The starting design was a nanobody directed against a SpoVG family protein from Bacillota. Every structure and every effect on binding described here was computed rather than measured.

Target sequence: MEITDIRMNLLDNAGGVKAIGSFSLDNSFAVRGMRVMEDKKGRNFVAFPSRERANGDYEDIAFPLSKEFYHQITDAFMKEFHRKQEEMASQEQDKFQDQGQKPTEDVPKPHRGRGR

Starting nanobody: QVQLVESGGALVQPGGSLRLSCAASGFDFGPNGMRWYRQAPGKEREWVAGIYHNDAIIKYEDSVKGRFTISRDDARNTVYLQMNSLKPEDTAVYYCAKRAPDREVGEYIYWGQGTQVTVSS

Structure prediction before any mutation:
């Protein structure tokens, strides 16, 4: 069974939830409600779809049945999470460099042509 | 093989405190949610507290909220239940528990053997 088509959205300031996402199995079965979370020690980890029961307990809705498949899914998700974080950081750096690049050699604010 | 071993149960007077421990082995402890249940004589086993998604989510049954604190030490594969302001109604066998996938029934709950807590004057 092959993991196909990981999709993920980064979240800003969502408390302990850093991303939400999904994956597919053999392009044929989708699992939604995956999350990348941060524990109280600042470590990021993957949480599987779960719900809160009426009494307050939590239960998983979808989960792997083996340790090997668990790590295969969570490693793939963490790889995509880091890739998305690098993409976002690169976009912020480009925006910062565009906004901070003024001609400083006694020239007033010229138009730079970058609308970031 | 999953093993959960509870300890720390004792006889205490009302208003007293106890700390229960649950040593876990045979599974990847960190990602697993851990729970405490209790069963009073003649009653159904009931969920008391849980710590989920490492320690990002912690929940308590209403009657123990503010008195009980669940925590975990991943380096020692151990979950704790600190019980303060104990009442006679807290008298029960306390069980450490985890949920695990099961191919036949979808999910199974693993239980420890339990530790007896008795609160009486």

Numbering is sequential along each chain, not by an antibody scheme, and residues belong to the nanobody unless assigned to the target.

Arg35, Tyr37, Trp47, Tyr52 and Arg99 converged on target Asp57, while Tyr52, Ile57 and Lys59 lay against target Tyr58. In CDR2, His53 covered a largely nonpolar patch formed by target Met37, Phe45 and Ala47. CDR3 reached target Phe63 and Leu65.

## N54H and A56V

In CDR2, Asn54 hydrogen-bonded to target Asp39 and rested on target Phe45, while Ala56 only grazed target Met37, Glu38 and Phe45. The double mutant ranked better than the start and became the current lead. His54 kept the contact with target Phe45 without the hydrogen bond, and Val56 settled against target Met37, Asp39 and Phe45. The larger valine probably covered this patch more fully, although neither substitution was tested alone.

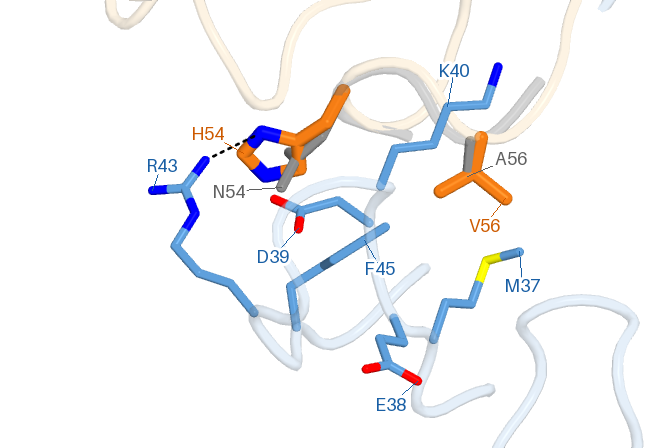
N54H and A56V beside target Met37, Asp39 and Phe45, with old side chains gray, new ones orange and target residues blue. The close-ups each come from a single predicted structure, whose polar contacts are dashed; the text follows the consensus of the predictions, so the two can differ.

## R35K and I58A

Arg35 in CDR1 formed a salt bridge with target Asp57 and a hydrogen bond to the backbone of target Tyr58; Ile58 in CDR2 brushed target Lys40. The mutant scored below the current lead and could not be placed reliably. Lysine keeps the charge but lacks arginine's branched array of hydrogen-bond donors, which may have mattered, as may the smaller side chain at 58.

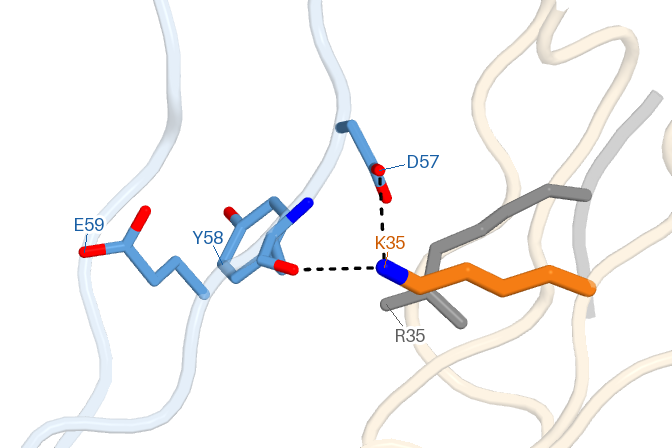
R35K with target Asp57, Tyr58 and Glu59.

## R103T

Arg103 in CDR3 made only marginal contact with target Leu65 in the current lead. Threonine was predicted to be tolerated, ranking about level, and was not retained. It touched the same leucine just as lightly, suggesting that arginine's length and charge contributed little. Elsewhere, His53 lost its hydrogen bond to target Ser50.

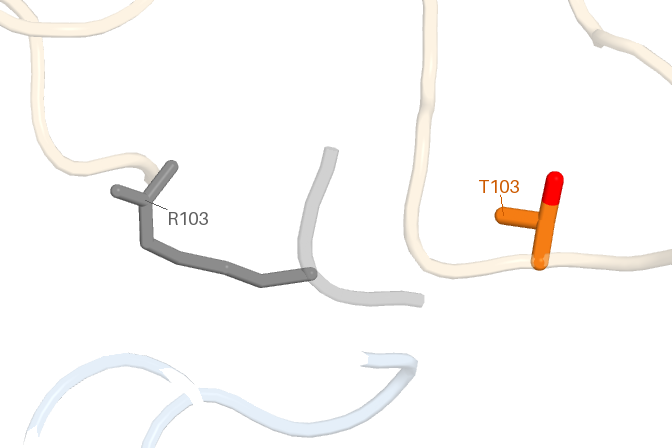
R103T, with the old binder laid onto the new pose and no target residue near enough to draw.

## Y52L, I57L and R103F

Tyr52 hydrogen-bonded to target Asp57 and the backbone of target Tyr58, and both it and Ile57 leaned on that tyrosine. Arg103 skimmed target Leu65. Together, the substitutions were predicted to be severely damaging, and no dependable pose emerged. Loss of the Tyr52 ring and hydroxyl is a plausible cause, but cannot be separated from the other changes.

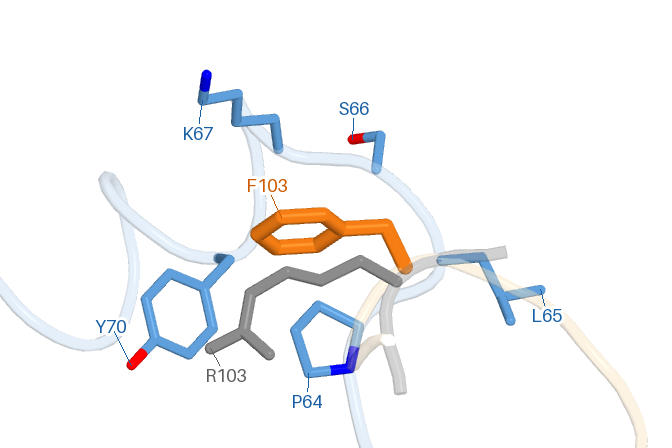
R103F near target Pro64, Leu65 and Tyr70.

## P31L and Y52I

Pro31 in CDR1 lay at the fringe of target Tyr70, and Tyr52 engaged target Asp57 and Tyr58. This mutant ranked worse, and its placement was uncertain. Like leucine, isoleucine cannot supply tyrosine's side-chain hydrogen bonds, which again implicated position 52 without isolating it.

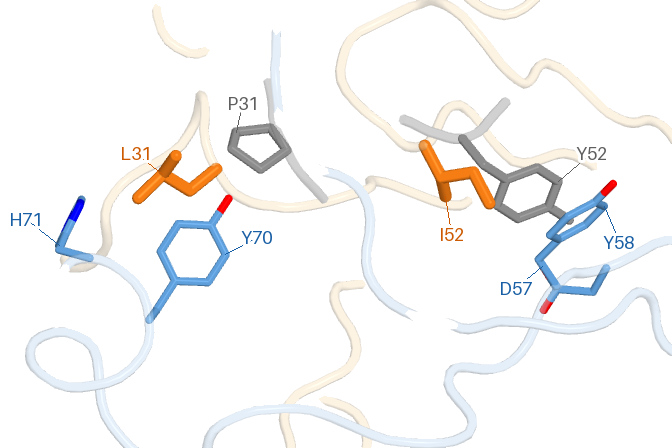
Y52I and P31L with target Asp57, Tyr58 and Tyr70.

## H53F

His53 in CDR2 sat on target Met37, Phe45 and Ala47 and hydrogen-bonded to target Ser50. The substitution was predicted to be advantageous and joined N54H and A56V in the current lead. Phe53 kept the nonpolar contacts and also reached target Tyr58. A hydrophobic ring apparently suited this site well enough to outweigh the loss of hydrogen bonds, including those from Trp47 to target Asp57 and from Tyr52 to the target backbone.

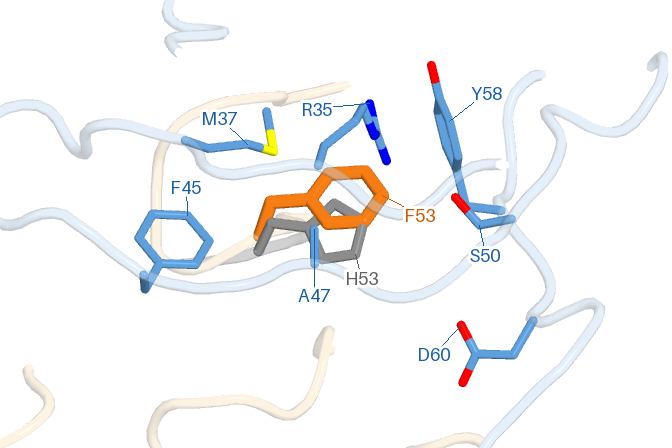
H53F among target Met37, Phe45, Ala47, Ser50 and Tyr58.

## R35N and I58Y

Arg35 held target Asp57 and the backbone of target Tyr58, whereas Ile58 scarcely reached target Lys40. The mutant scored far below the current lead. Position 58 remained peripheral, but Asn35 hardly met target Asp57, and Tyr52 lost its hydrogen bond to that aspartate. The short, neutral amide probably could not stand in for the salt bridge.

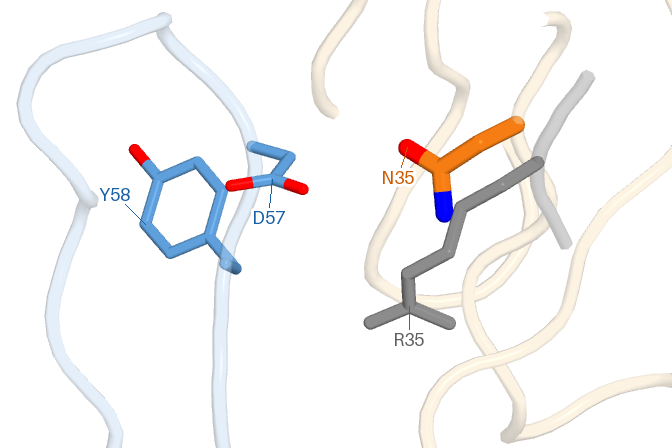
R35N with target Asp57 and Tyr58.

## E107Q

Glu107 in CDR3 had no consistent partner on the target. The mutant ranked about the same, leaving the current lead in place. Gln107 hydrogen-bonded to the side chain and backbone of target Asp60 and contacted target Phe63. A neutral amide may approach an aspartate more readily, but the added contacts brought no clear predicted benefit.

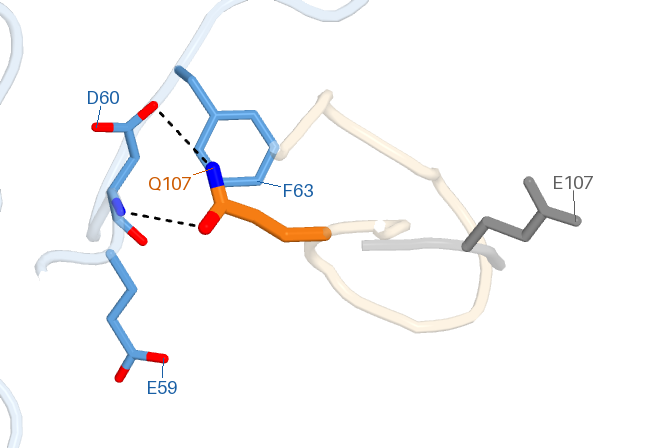
E107Q with target Glu59, Asp60 and Phe63, the old binder laid onto the new pose.

## V56A, A100V and R103L

Val56 lay against target Met37, Asp39 and Phe45. In CDR3, Ala100 lacked a stable contact and Arg103 rested on target Leu65. The combination ranked far worse. Contacts at 100 and 103 were unchanged, but Ala56 only brushed target Met37, and His54 lost a hydrogen bond to target Asp39 that it made in the current lead. This pointed to the missing bulk at 56 as the likeliest cause.

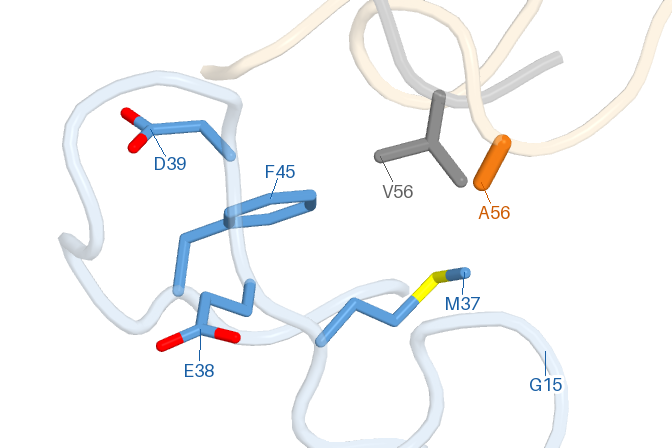
V56A with target Met37, Asp39 and Phe45.

## Y52P, F53I and R103W

Tyr52 engaged target Asp57 and Tyr58, Phe53 covered the nonpolar patch, and Arg103 met target Leu65. Replacing all three was predicted to be highly damaging, with no well-defined complex. Removing both aromatic rings probably stripped away central packing, and proline may also have distorted CDR2.

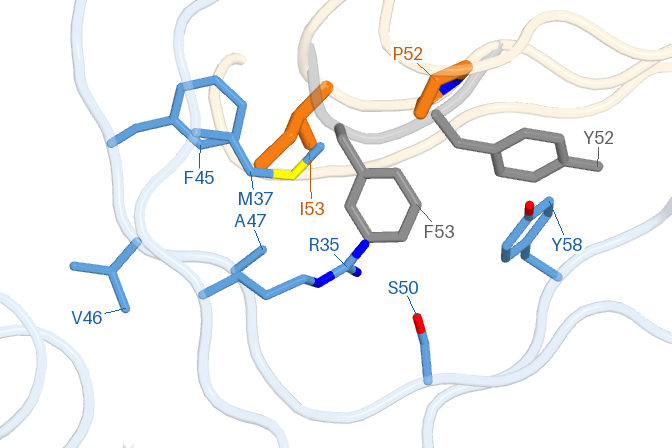
F53I and Y52P with target Met37, Phe45 and Tyr58, the mutant laid onto the earlier design's pose.

## H54Y and D55L

His54 hydrogen-bonded to target Asp39 and touched target Phe45, while Asp55 held target Lys40 through hydrogen bonds involving the backbone of each. The mutant scored below the current lead. Tyr54 retained only target Phe45, and Leu55 barely reached target Lys40. Arg99 also lost its salt bridge to target Asp57. Gains elsewhere, including a restored Trp47 hydrogen bond, seemingly did not offset these polar losses.

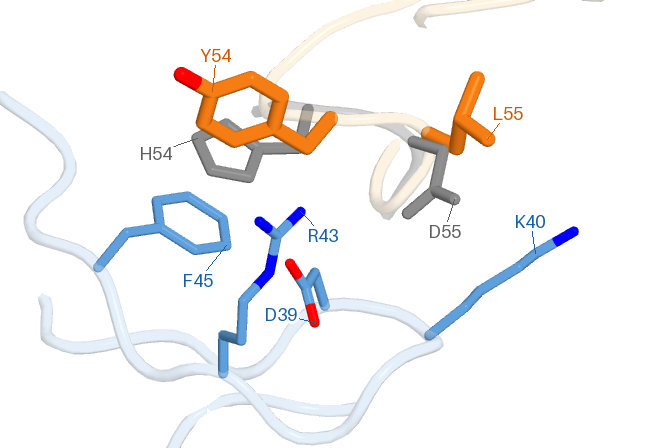
H54Y and D55L with target Asp39, Lys40 and Phe45.

## F53T, H54L and K59V

Phe53 occupied the nonpolar patch, His54 contacted target Asp39 and Phe45, and Lys59 formed a salt bridge with target Glu52. This CDR2 mutant ranked far worse and had no trustworthy pose. Lost aromatic surface, hydrogen bonding and charge pairing could each have contributed.

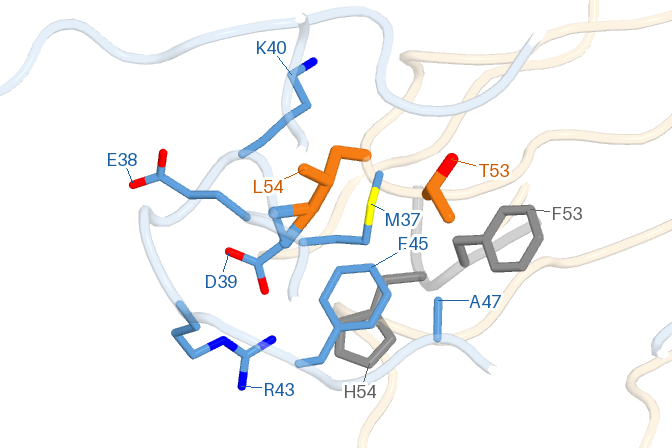
F53T and H54L with target Met37, Asp39, Phe45 and Ala47.

## Y108K

Tyr108 in CDR3 made no persistent contact with the target. Lysine was predicted to be tolerated, with essentially no change in rank, and was not carried forward. It found no regular partner either, consistent with a position outside the interface.

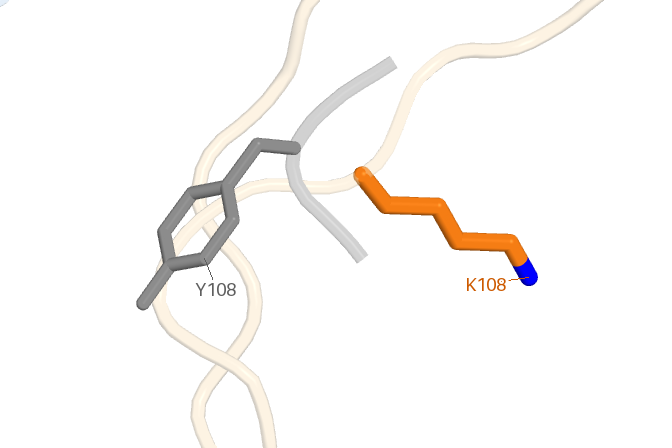
Y108K, with no target residue close enough to show.

## F53Y, I57V and R99I

Phe53 sat on the nonpolar patch and, with Ile57, against target Tyr58. Arg99 in CDR3, although near the like-charged target Arg53, paired with target Asp57 and hydrogen-bonded to the backbone of target Tyr58. The mutant scored far below the current lead, and its position on the target was unresolved. A hydroxyl in a nonpolar site, reduced packing at 57 and the lost salt bridge were all possible causes.

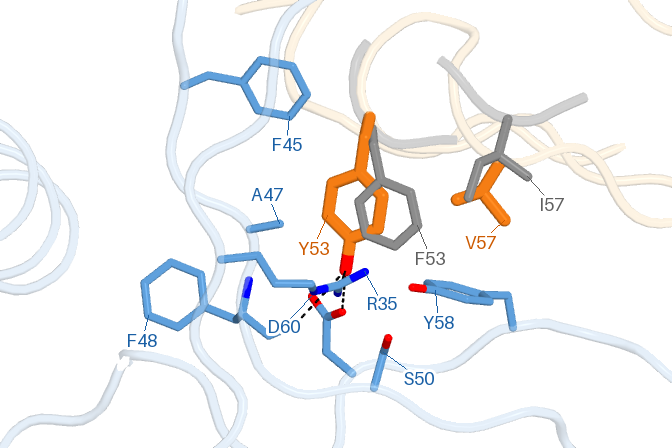
F53Y and I57V with target Phe45, Ala47 and Tyr58.

## V56S and R99G

Val56 contacted target Met37, Asp39 and Phe45, and Arg99 engaged target Asp57 through Glu59. The pair of substitutions was predicted to be strongly damaging. Both new residues made only glancing contacts, and the nanobody shifted, losing hydrogen bonds from His54 and Asp55 and the contact of Pro101 with target Phe63. Weakening two separate anchors probably allowed the movement.

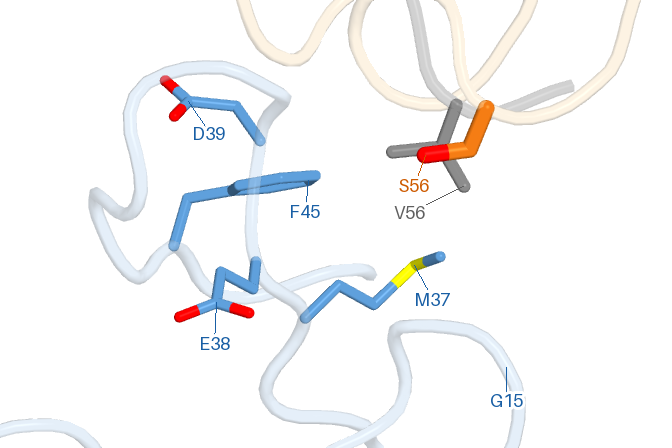
V56S with target Met37, Glu38 and Phe45.

## P31M

Pro31 in CDR1 lightly touched target Tyr70. The mutant scored level with the current lead and was not kept. The longer methionine lay more fully against that tyrosine, so extra packing here appeared to offer little net gain.

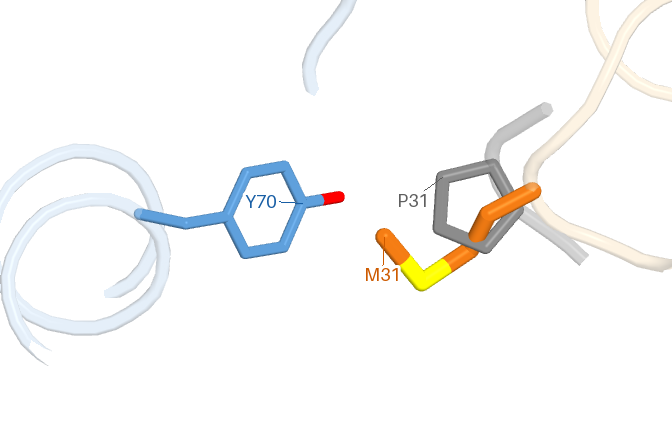
P31M beside target Tyr70.

## N32P, G33H and E107Q

Asn32 and Gly33 in CDR1 and Glu107 in CDR3 all lacked lasting target contacts. The mutant ranked better and became the current lead. His33 hydrogen-bonded to target Asp60, Gln107 met target Phe63, and Pro32 had no regular partner. Asp28 gained a salt bridge to target Lys67 and Phe29 reached target Leu65 and Ser66, while Tyr37 and His54 lost their hydrogen bonds to the target. Since E107Q alone had been neutral, the gain probably involved the CDR1 pair, perhaps with proline shaping the loop.

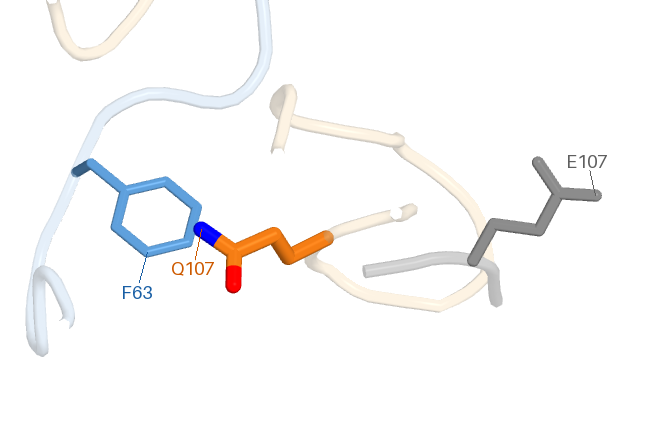
E107Q beside target Phe63, with the old binder laid onto the new pose.

## The final design and what the target favors

The best design carried N32P, G33H, H53F, N54H, A56V and E107Q. It ranked far better than the start, and its interface was predicted with confidence.

Final nanobody: QVQLVESGGALVQPGGSLRLSCAASGFDFGPPHMRWYRQAPGKEREWVAGIYFHDVIIKYEDSVKGRFTISRDDARNTVYLQMNSLKPEDTAVYYCAKRAPDREVGQYIYWGQGTQVTVSS

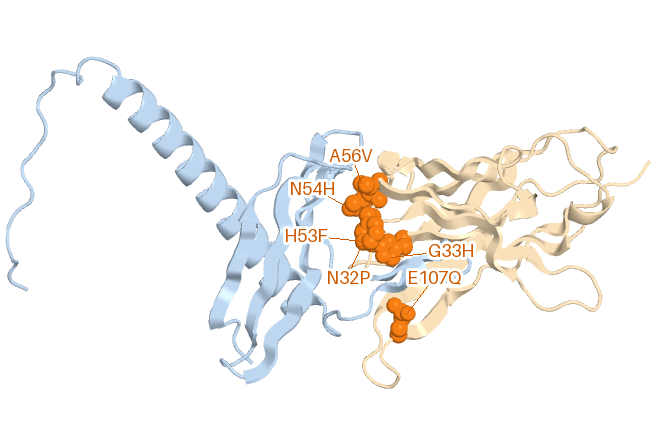
The final complex, with the target pale blue, the nanobody pale orange and side chains that differ from the start as orange spheres.

The predictions favored hydrophobic coverage of the patch around target Met37 and Phe45, with phenylalanine at 53 and valine at 56, although only H53F was shown to help on its own. Around target Asp57 and Tyr58, they favored keeping arginine at 35 and tyrosine at 52, supported by Trp47, Ile57 and Lys59. Polar residues at 54 and 55 appeared to suit target Asp39 and Lys40. Pro32 with His33, alongside Gln107, extended the CDR1 contacts around target Asp60 and Leu65 to Lys67.

The predictions argued against shrinking 56, removing the rings at 52 or 53, or replacing Arg35, though this evidence came from combined substitutions. The same held for replacing Arg99, even though its salt bridge was absent from the final model. Single substitutions at 31, 103, 107 and 108 changed little, so added contacts at the periphery should not be assumed to improve predicted binding.